User: The target is a YolD-like family protein from Paenibacillus. How does this starting antibody Fv sit on it?

Target: MKQESRPREKPILDQKEWDIIDLSLYHSMEDHAPVTLTLWDPFVDRKAKGIVMQVDRQLKRIKLRWSEDDWDWIDMNEIIALSN

Starting design: VH: QVQLQQSDAELVKPGASVKISCKASGYTFTSGYFHWAKQKPEQGLEWIGYINLYNGNTKYNEKFKGKATLTADKSSSTAYMQLNSLTSEDSAVYFCKRGAYSHWGQGTTLTVSS VL: DIQMTQSPASLSVSVGETVTITCRASENVGDELAWYQQKQGKSPQLLVYAVDKLKDGVPSRFSGSGSGTQYSLKINSLQSEDFGSYYCQHSYDEFLTFGGGTRLEIK

Predicted starting complex, target first:
Amino acid sequence: MKQESRPREKPILDQKEWDIIDLSLYHSMEDHAPVTLTLWDPFVDRKAKGIVMQVDRQLKRIKLRWSEDDWDWIDMNEIIALSN
Amino acid sequence: QVQLQQSDAELVKPGASVKISCKASGYTFTSGYFHWAKQKPEQGLEWIGYINLYNGNTKYNEKFKGKATLTADKSSSTAYMQLNSLTSEDSAVYFCKRGAYSHWGQGTTLTVSS
Amino acid sequence: DIQMTQSPASLSVSVGETVTITCRASENVGDELAWYQQKQGKSPQLLVYAVDKLKDGVPSRFSGSGSGTQYSLKINSLQSEDFGSYYCQHSYDEFLTFGGGTRLEIK
């Protein structure tokens, strides 16, 4: 399959869509429950699975534990969808 | 398993610039963050800054603003650090890393000599 | 920015001895503290994460402890392969901040 080479426009999340995502991030953090994030890319969306360890609202990023002994940052503006 | 391969050692003259690369390979990380650190001989580690490979967002330690410029090439999973206006104080081993705790590159030795 | 003060800067000790290396943070870093070992000419290698969790494959003679602003790495019954440099690191704020390091040398 040939990948689309033209950049896509980033979807604009309305407040309701963002509120749903935000609640799911908080749920993952509170319950130590895994989530799968869909991360925006101009060509091909990415999936990131992990447990939310922290939501940093000043820097607008989350701390996602992606393995047993490590974590990394995901910028909030990359998140366009979330599933449990 | 993720591996970080850095470019070879560099010997350069004062006033020059150098660009050090860090290529990620292995299975895909969930994040695009690449961090860089400096270590002078027999000294500790100093954090330089980060770049997010996917959105280009950067943050610099104030000490390195104007000295270092971070860029990335998403298609090759490679982060770059350019160091400008080199002096002997820039002679060091430079590391890239991903993740908060693990996944270090092997280091790139920079020697600035007249 | 959170400052990390690591001590001692160097130690000269014999195989079989027990040592403790400390890090003091200017603020509470919670469980976002790690310890690394670095051999000369090599990149740092993770020993302990989340204050007291040993990385897989690290000998049990290493242990981490602490909370709040004070953290320690303890090495029981030193082996010859344990000599090198040790660093603490926090990852709580927007930076990765390292302690100044501890060089552990054979007496």
């Amino acid at each position: 399959m040939k990948q689309e080479s033209r950049p896509r426009e980033k979807p604009i999340l309305d407040q309701k869509e963002w509120d749903i995502i935000d609640l799911s991030l908080y749920h993952s953090m509170e319950d130590h429950a895994p989530v799968t994030l869909t991360l925006w890319d101009p060509f091909v969306d990415r999936k990131a699975k992990g447990i939310v360890m922290q939501v940093d609202r000043q820097l607008k990023r989350i701390k996602l534990r992606w393995s047993e002994d490590d974590w990394d940052w995901i910028d909030m503006n990359e998140i366009i969808a979330l599933s449990n | 398993q993720v591996q970080l391969q850095q470019s070879d050692a560099e010997l350069v003259k004062p006033g020059a610039s150098v660009k050090i690369s860090c290529k990620a390979s292995g299975y895909t990380f969930t994040s695009g963050y690449f961090h860089w650190a400096k270590q002078k001989p027999e000294q500790g580690l100093e954090w330089i800054g980060y770049i997010n490979l996917y959105n280009g967002n950067t943050k610099y330690n104030e000490k390195f603003k104007g000295k270092a410029t971070l860029t990335a090439d998403k298609s090759s999973s490679t982060a770059y650090m350019q160091l400008n206006s080199l002096t002997s104080e820039d002679s060091a081993v430079y590391f890239c890393k991903r993740g908060a705790y693990s996944h270090w590159g092997q280091g790139t030795t920079l020697t600035v000599s007249s | 920015d959170i400052q990390m003060t690591q001590s001692p800067a160097s130690l000269s000790v014999s195989v079989g001895e027990t040592v403790t290396i400390t890090c003091r943070a200017s603020e509470n870093v919670g469980d976002e503290l790690a310890w690394y070992q670095q051999k000369q000419g090599k990149s740092p290698q993770l020993l302990v994460y989340a204050v007291d969790k040993l990385k897989d494959g690290v000998p049990s003679r290493f242990s981490g402890s602490g909370s709040g602003t004070q953290y320690s790495l303890k090495i029981n019954s030193l082996q010859s392969e344990d000599f090198g440099s040790y660093y603490c690191q926090h990852s709580y704020d927007e930076f990765l901040t390292f302690g100044g390091g501890t060089r552990l040398e054979i007496k």

Reply: It lies against an acidic, tryptophan-bearing strand. With each chain numbered sequentially, VH Ala100 pairs backbones with target Trp71, while VH Tyr33, Asn52, Asn55 and Asn57 hydrogen-bond to target Asp75. VL Glu32 and Lys55 form salt bridges with target Lys63 and Asp69, respectively. All structures and binding effects here, however plausible, are computed rather than measured.

User: What happens with VH Asn55Tyr and VL Glu32Ala?

Reply: Computed binding goes down sharply. The swaps remove an amide bonded to target Asp75 and the charge paired with target Lys63. Either loss could matter, but the candidate has no reliable pose to inspect. The starting design remains the current lead.

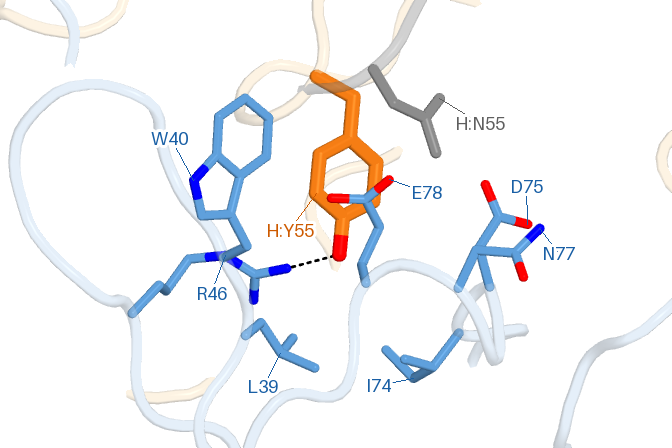
VH Asn55Tyr near target Asp75 and Asn77, with the old side chain gray, the new one orange and target residues blue. These views use one predicted model apiece and draw its polar contacts as dashes; the text follows the consensus of the predictions, so the two can differ.

User: How about VH Tyr33Trp with VL Tyr92Glu?

Reply: This pair is predicted to diminish binding greatly, and its placement is uncertain. VH Tyr33 rests against target Trp73 and Asp75, and tryptophan is bulkier and lacks its hydroxyl. VL Tyr92 only grazes the target, though its replacement may contribute too.

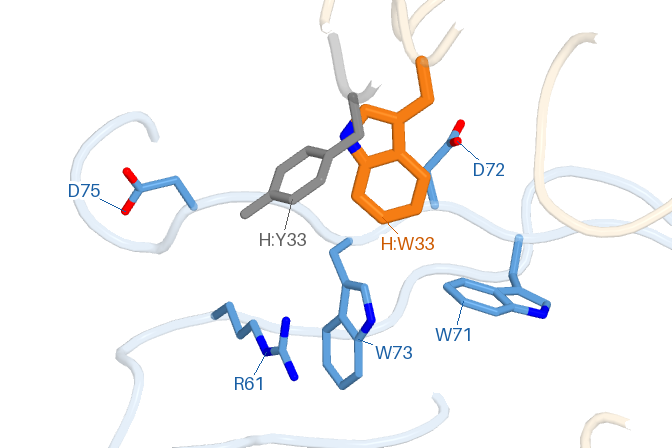
VH Tyr33Trp beside target Trp73 and Asp75.

User: And VH Tyr33Pro alone?

Reply: Computed binding falls steeply, leaving no dependable pose. Proline offers neither the aromatic ring against target Trp73 nor the hydrogen bond to target Asp75, and it may also distort the loop.

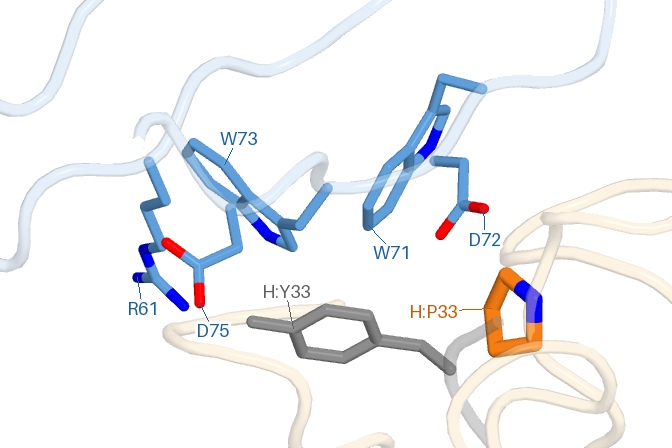
VH Tyr33Pro with target Asp72, Trp73 and Asp75.

User: What do VH Thr30Ile and Tyr101Leu do?

Reply: They are predicted to boost binding, and this candidate becomes the current lead. VH residue 30 trades contact with target Ala48 for target Trp66 and adds a backbone hydrogen bond to target Arg46. VH Leu101 stays against target Trp71 but gives up tyrosine's contacts with target Asp70.

Nonpolar side chains plausibly suit these tryptophans, though neither swap is isolated. Other hydrogen bonds change too: VH His35 replaces VH Ser31 in bonding to target Asp72, and VL Glu32 reaches target Gln54.

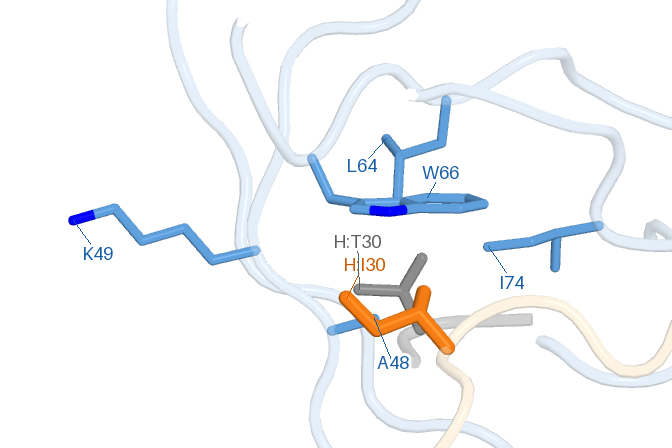
VH Thr30Ile near target Ala48 and Trp66.

User: On that background, what about VH Ala100Leu and His103Arg?

Reply: Computed binding goes up, so both join the current lead. VH Leu100 keeps the backbone pairing and packing with target Trp71 and also reaches target Lys63 and Asp72. VH His103 only skims target Asp70, and arginine there finds no lasting partner. Fuller packing by leucine is the likelier explanation, but the swaps' effects cannot be separated.

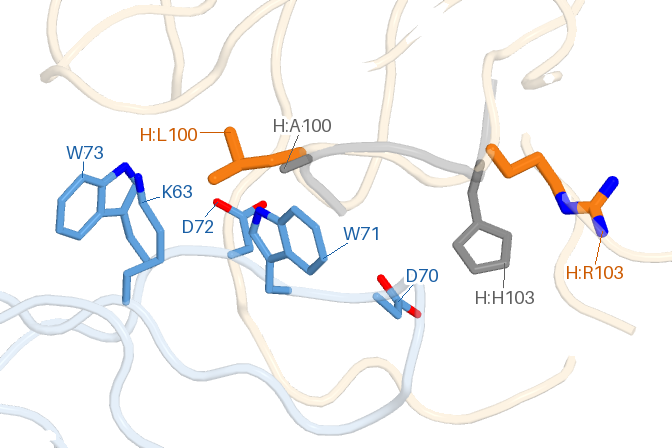
VH Ala100Leu and His103Arg with target Lys63, Asp70 and Trp71.

User: How do VH Asn57Asp and VL Lys55Arg fare?

Reply: Predicted binding drops a long way. VH Asp57 puts a negative charge beside target Asp75, where asparagine makes a hydrogen bond, so repulsion is likely. VL Arg55, although still positive, loses lysine's salt bridge to target Asp69.

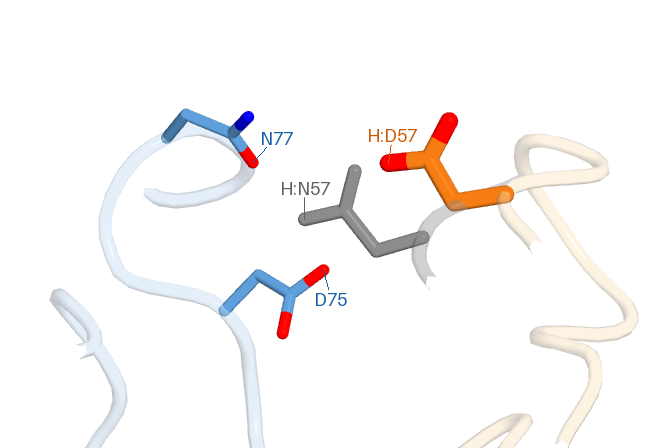
VH Asn57Asp beside target Asp75 and Asn77.

User: What about VH Tyr50Asp?

Reply: This single swap is predicted to boost binding and enters the current lead. A hydrogen bond to target Arg61 becomes a salt bridge. Pairing opposite charges apparently outweighs any cost from VL Glu94 now sitting close to the likewise negative target Asp56.

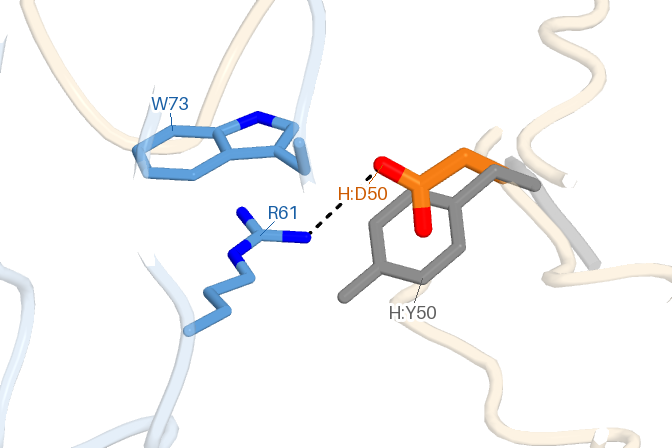
VH Tyr50Asp with target Arg61 and Trp73.

User: And VH Asn52Leu with Asn57His?

Reply: Computed binding goes far down, and no trustworthy pose emerges. Both asparagines bond to target Asp75, and VH Asn52 also to target Glu78. Leucine's side chain cannot hydrogen-bond and histidine has a different shape, so this polar network probably suffers.

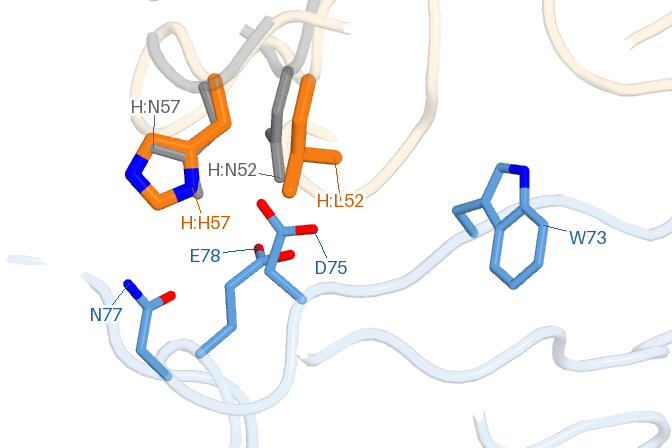
VH Asn52Leu and Asn57His, overlaid on the earlier pose, near target Asp75 and Glu78.

User: What does VH Ser31Lys do?

Reply: It is predicted to diminish binding. Lysine keeps contact with target Trp66 and gains a salt bridge to target Asp70, but loses serine's packing against target Asp72 and its hydrogen bond to the backbone of target Trp73. That close fit seems worth more than the new charge pair.

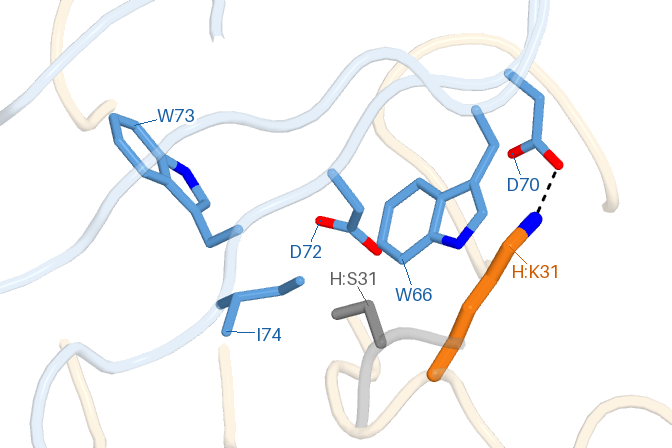
VH Ser31Lys among target Trp66, Asp70, Asp72 and Trp73.

User: What about VH Ser31His with Leu101Trp?

Reply: Computed binding goes down. VH His31 bonds to target Asp70 but, like lysine, loses the link to the backbone of target Trp73, which suggests a shared cause. VH Trp101 touches target Asp69 and Trp71, as leucine does in the current lead, so its bulk brings no new partner.

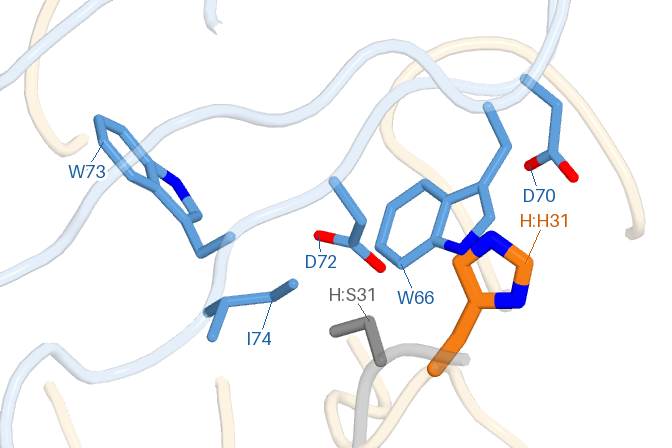
VH Ser31His near target Trp66, Asp70 and Trp73.

User: How does the candidate with VH Tyr33Arg and Leu100Phe do?

Reply: A large fall in binding is predicted, with no settled pose. Arginine removes the aromatic ring against target Trp73, while phenylalanine may crowd leucine's place by target Lys63 and Trp71. Both explanations rest on the old contacts alone.

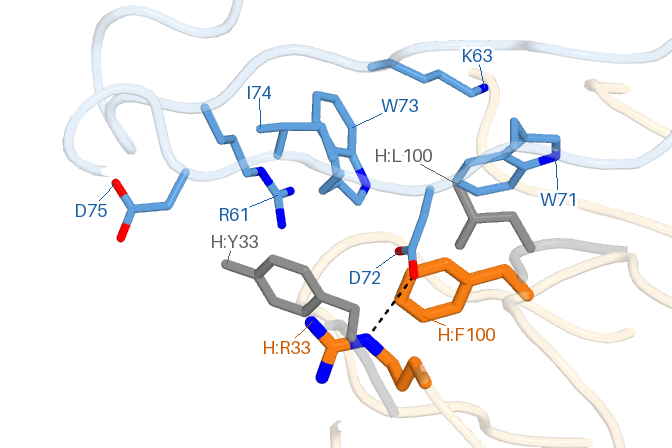
VH Tyr33Arg and Leu100Phe with target Lys63, Trp71, Trp73 and Asp75.

User: And VH Ile30Leu with Leu101Arg?

Reply: Together they are predicted to diminish binding sharply. VH Leu30 still meets target Trp66 and adds target Ala48. VH Arg101 leaves target Trp71 for target Asp69 and Asp70, while VL Lys55 loses its salt bridge to target Asp69. Arginine may sacrifice nonpolar packing while disturbing an existing charge pair.

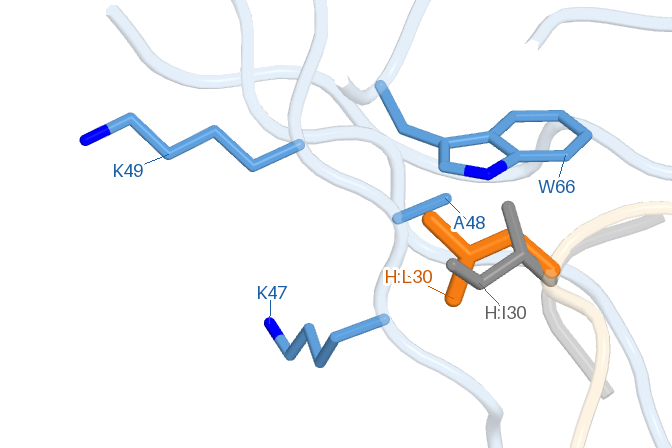
VH Ile30Leu beside target Ala48 and Trp66.

User: What if VH Ile30Leu comes with Tyr54Ile?

Reply: Computed binding goes down steeply. Here VH Leu30 loses target Trp66, and VH Ile54 only brushes target Trp40 and Glu78, whereas tyrosine lies against target Arg46. A flat ring probably suits that arginine better. The hydrogen bond from VH Asn55 to target Asn77 also disappears.

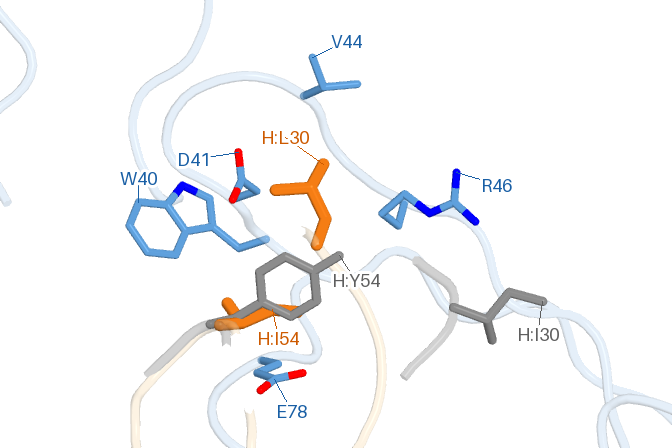
VH Ile30Leu and Tyr54Ile near target Trp40, Arg46 and Glu78, with the old binder overlaid on the new pose.

User: What comes of VH Asp50Gly and Gly99Asn?

Reply: Predicted binding is greatly diminished, and the candidate cannot be placed with confidence. The acid that pairs with target Arg61 is gone, and a side chain appears where the backbone of VH Gly99 bonds to target Asp72. Either change could be responsible.

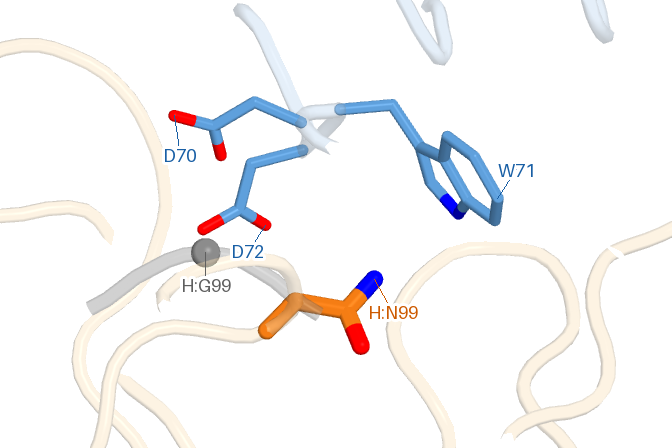
VH Gly99Asn, overlaid on the earlier pose, with target Asp70, Trp71 and Asp72.

User: How about VH Ile30Val and Tyr54Gly?

Reply: Computed binding drops heavily, and the Fv shifts on the target. VH Val30 meets target Arg46 and Ala48 instead of Trp66, while VH Gly54 has no ring to lay against target Arg46. VH Ser31 also loses its usual partners. The smaller residues may no longer hold these loops in place.

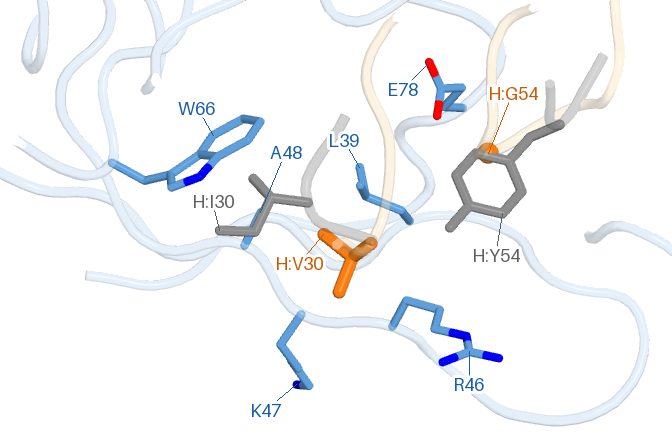
VH Ile30Val and Tyr54Gly with target Arg46, Ala48 and Trp66.

User: And VH Gly99Arg with Leu101Ile?

Reply: The pair is predicted to diminish binding, which the contacts do not explain. VH Arg99 keeps the backbone bond to target Asp72, adding packing against target Trp66 and a salt bridge to target Asp70. VH Ile101 retains leucine's partners.

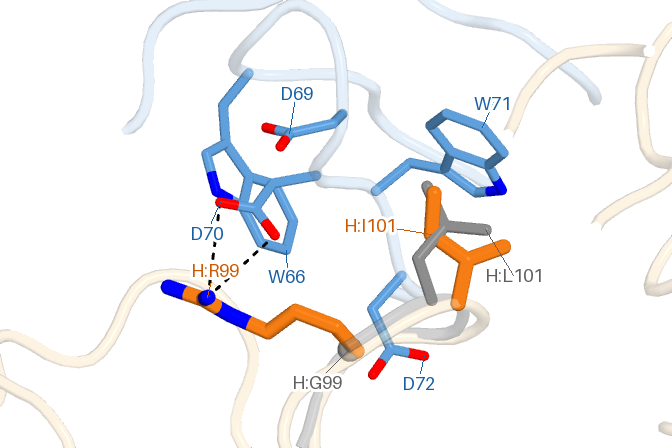
VH Gly99Arg and Leu101Ile among target Trp66, Asp70 and Trp71.

User: What about VH Gly99Leu with VL Asp93Ile?

Reply: Computed binding goes down. VH Leu99 keeps the backbone bond and touches target Trp66 and Asp70, while VL residue 93 stays peripheral. However, VL Glu32 loses target Met53 and Gln54. Glycine may allow a loop shape that larger residues strain, though it is never swapped alone.

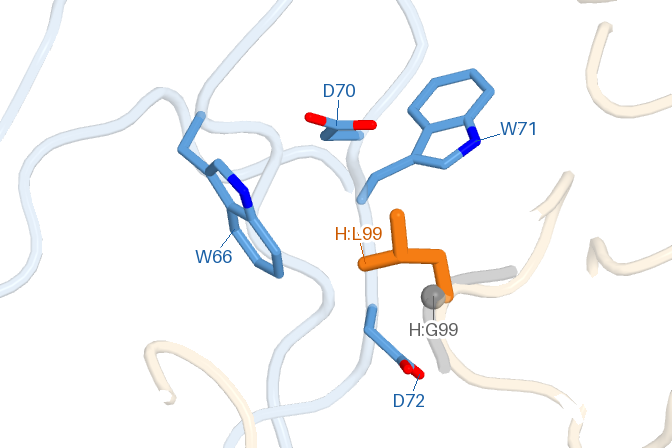
VH Gly99Leu near target Trp66, Asp70 and Asp72.

User: Which design comes out best overall?

Reply: The one carrying VH Thr30Ile, Tyr50Asp, Ala100Leu, Tyr101Leu and His103Arg, with VL unchanged. Its computed binding is far above the starting design's, and its interface is confidently predicted.

Final design: VH: QVQLQQSDAELVKPGASVKISCKASGYTFISGYFHWAKQKPEQGLEWIGDINLYNGNTKYNEKFKGKATLTADKSSSTAYMQLNSLTSEDSAVYFCKRGLLSRWGQGTTLTVSS VL: DIQMTQSPASLSVSVGETVTITCRASENVGDELAWYQQKQGKSPQLLVYAVDKLKDGVPSRFSGSGSGTQYSLKINSLQSEDFGSYYCQHSYDEFLTFGGGTRLEIK

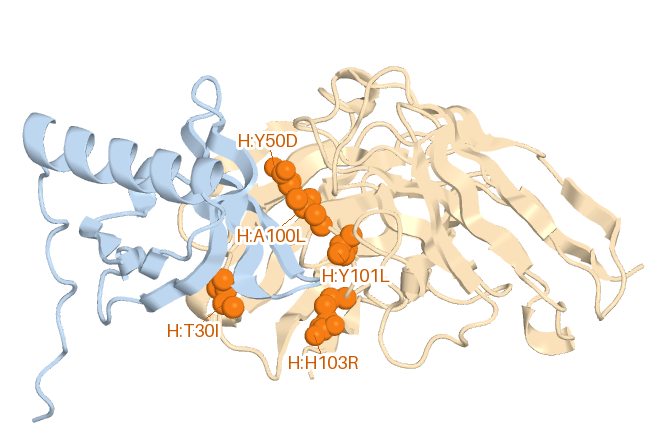
The whole final complex, with the target pale blue, the binder pale orange and side chains that differ from the start as orange spheres.

User: So what does this target want from a binder?

Reply: The predictions favor aliphatic side chains against its tryptophans: VH Ile30 on target Trp66, and VH Leu100 and Leu101 on target Trp71. Single swaps give the clearest evidence, supporting an acid at VH 50 opposite target Arg61, small polar VH Ser31 at the backbone of target Trp73, and VH Tyr33 against target Trp73 and Asp75.

Paired swaps suggest, less firmly, keeping the neutral amides of VH Asn52, Asn55 and Asn57 around target Asp75, the ring of VH Tyr54 on target Arg46, glycine at VH 99, and the salt bridges from VL Glu32 and Lys55. The predictions disfavor an acid beside target Asp75, and long positive side chains at VH 31, 99 or 101, even where they reach the target's acidic residues.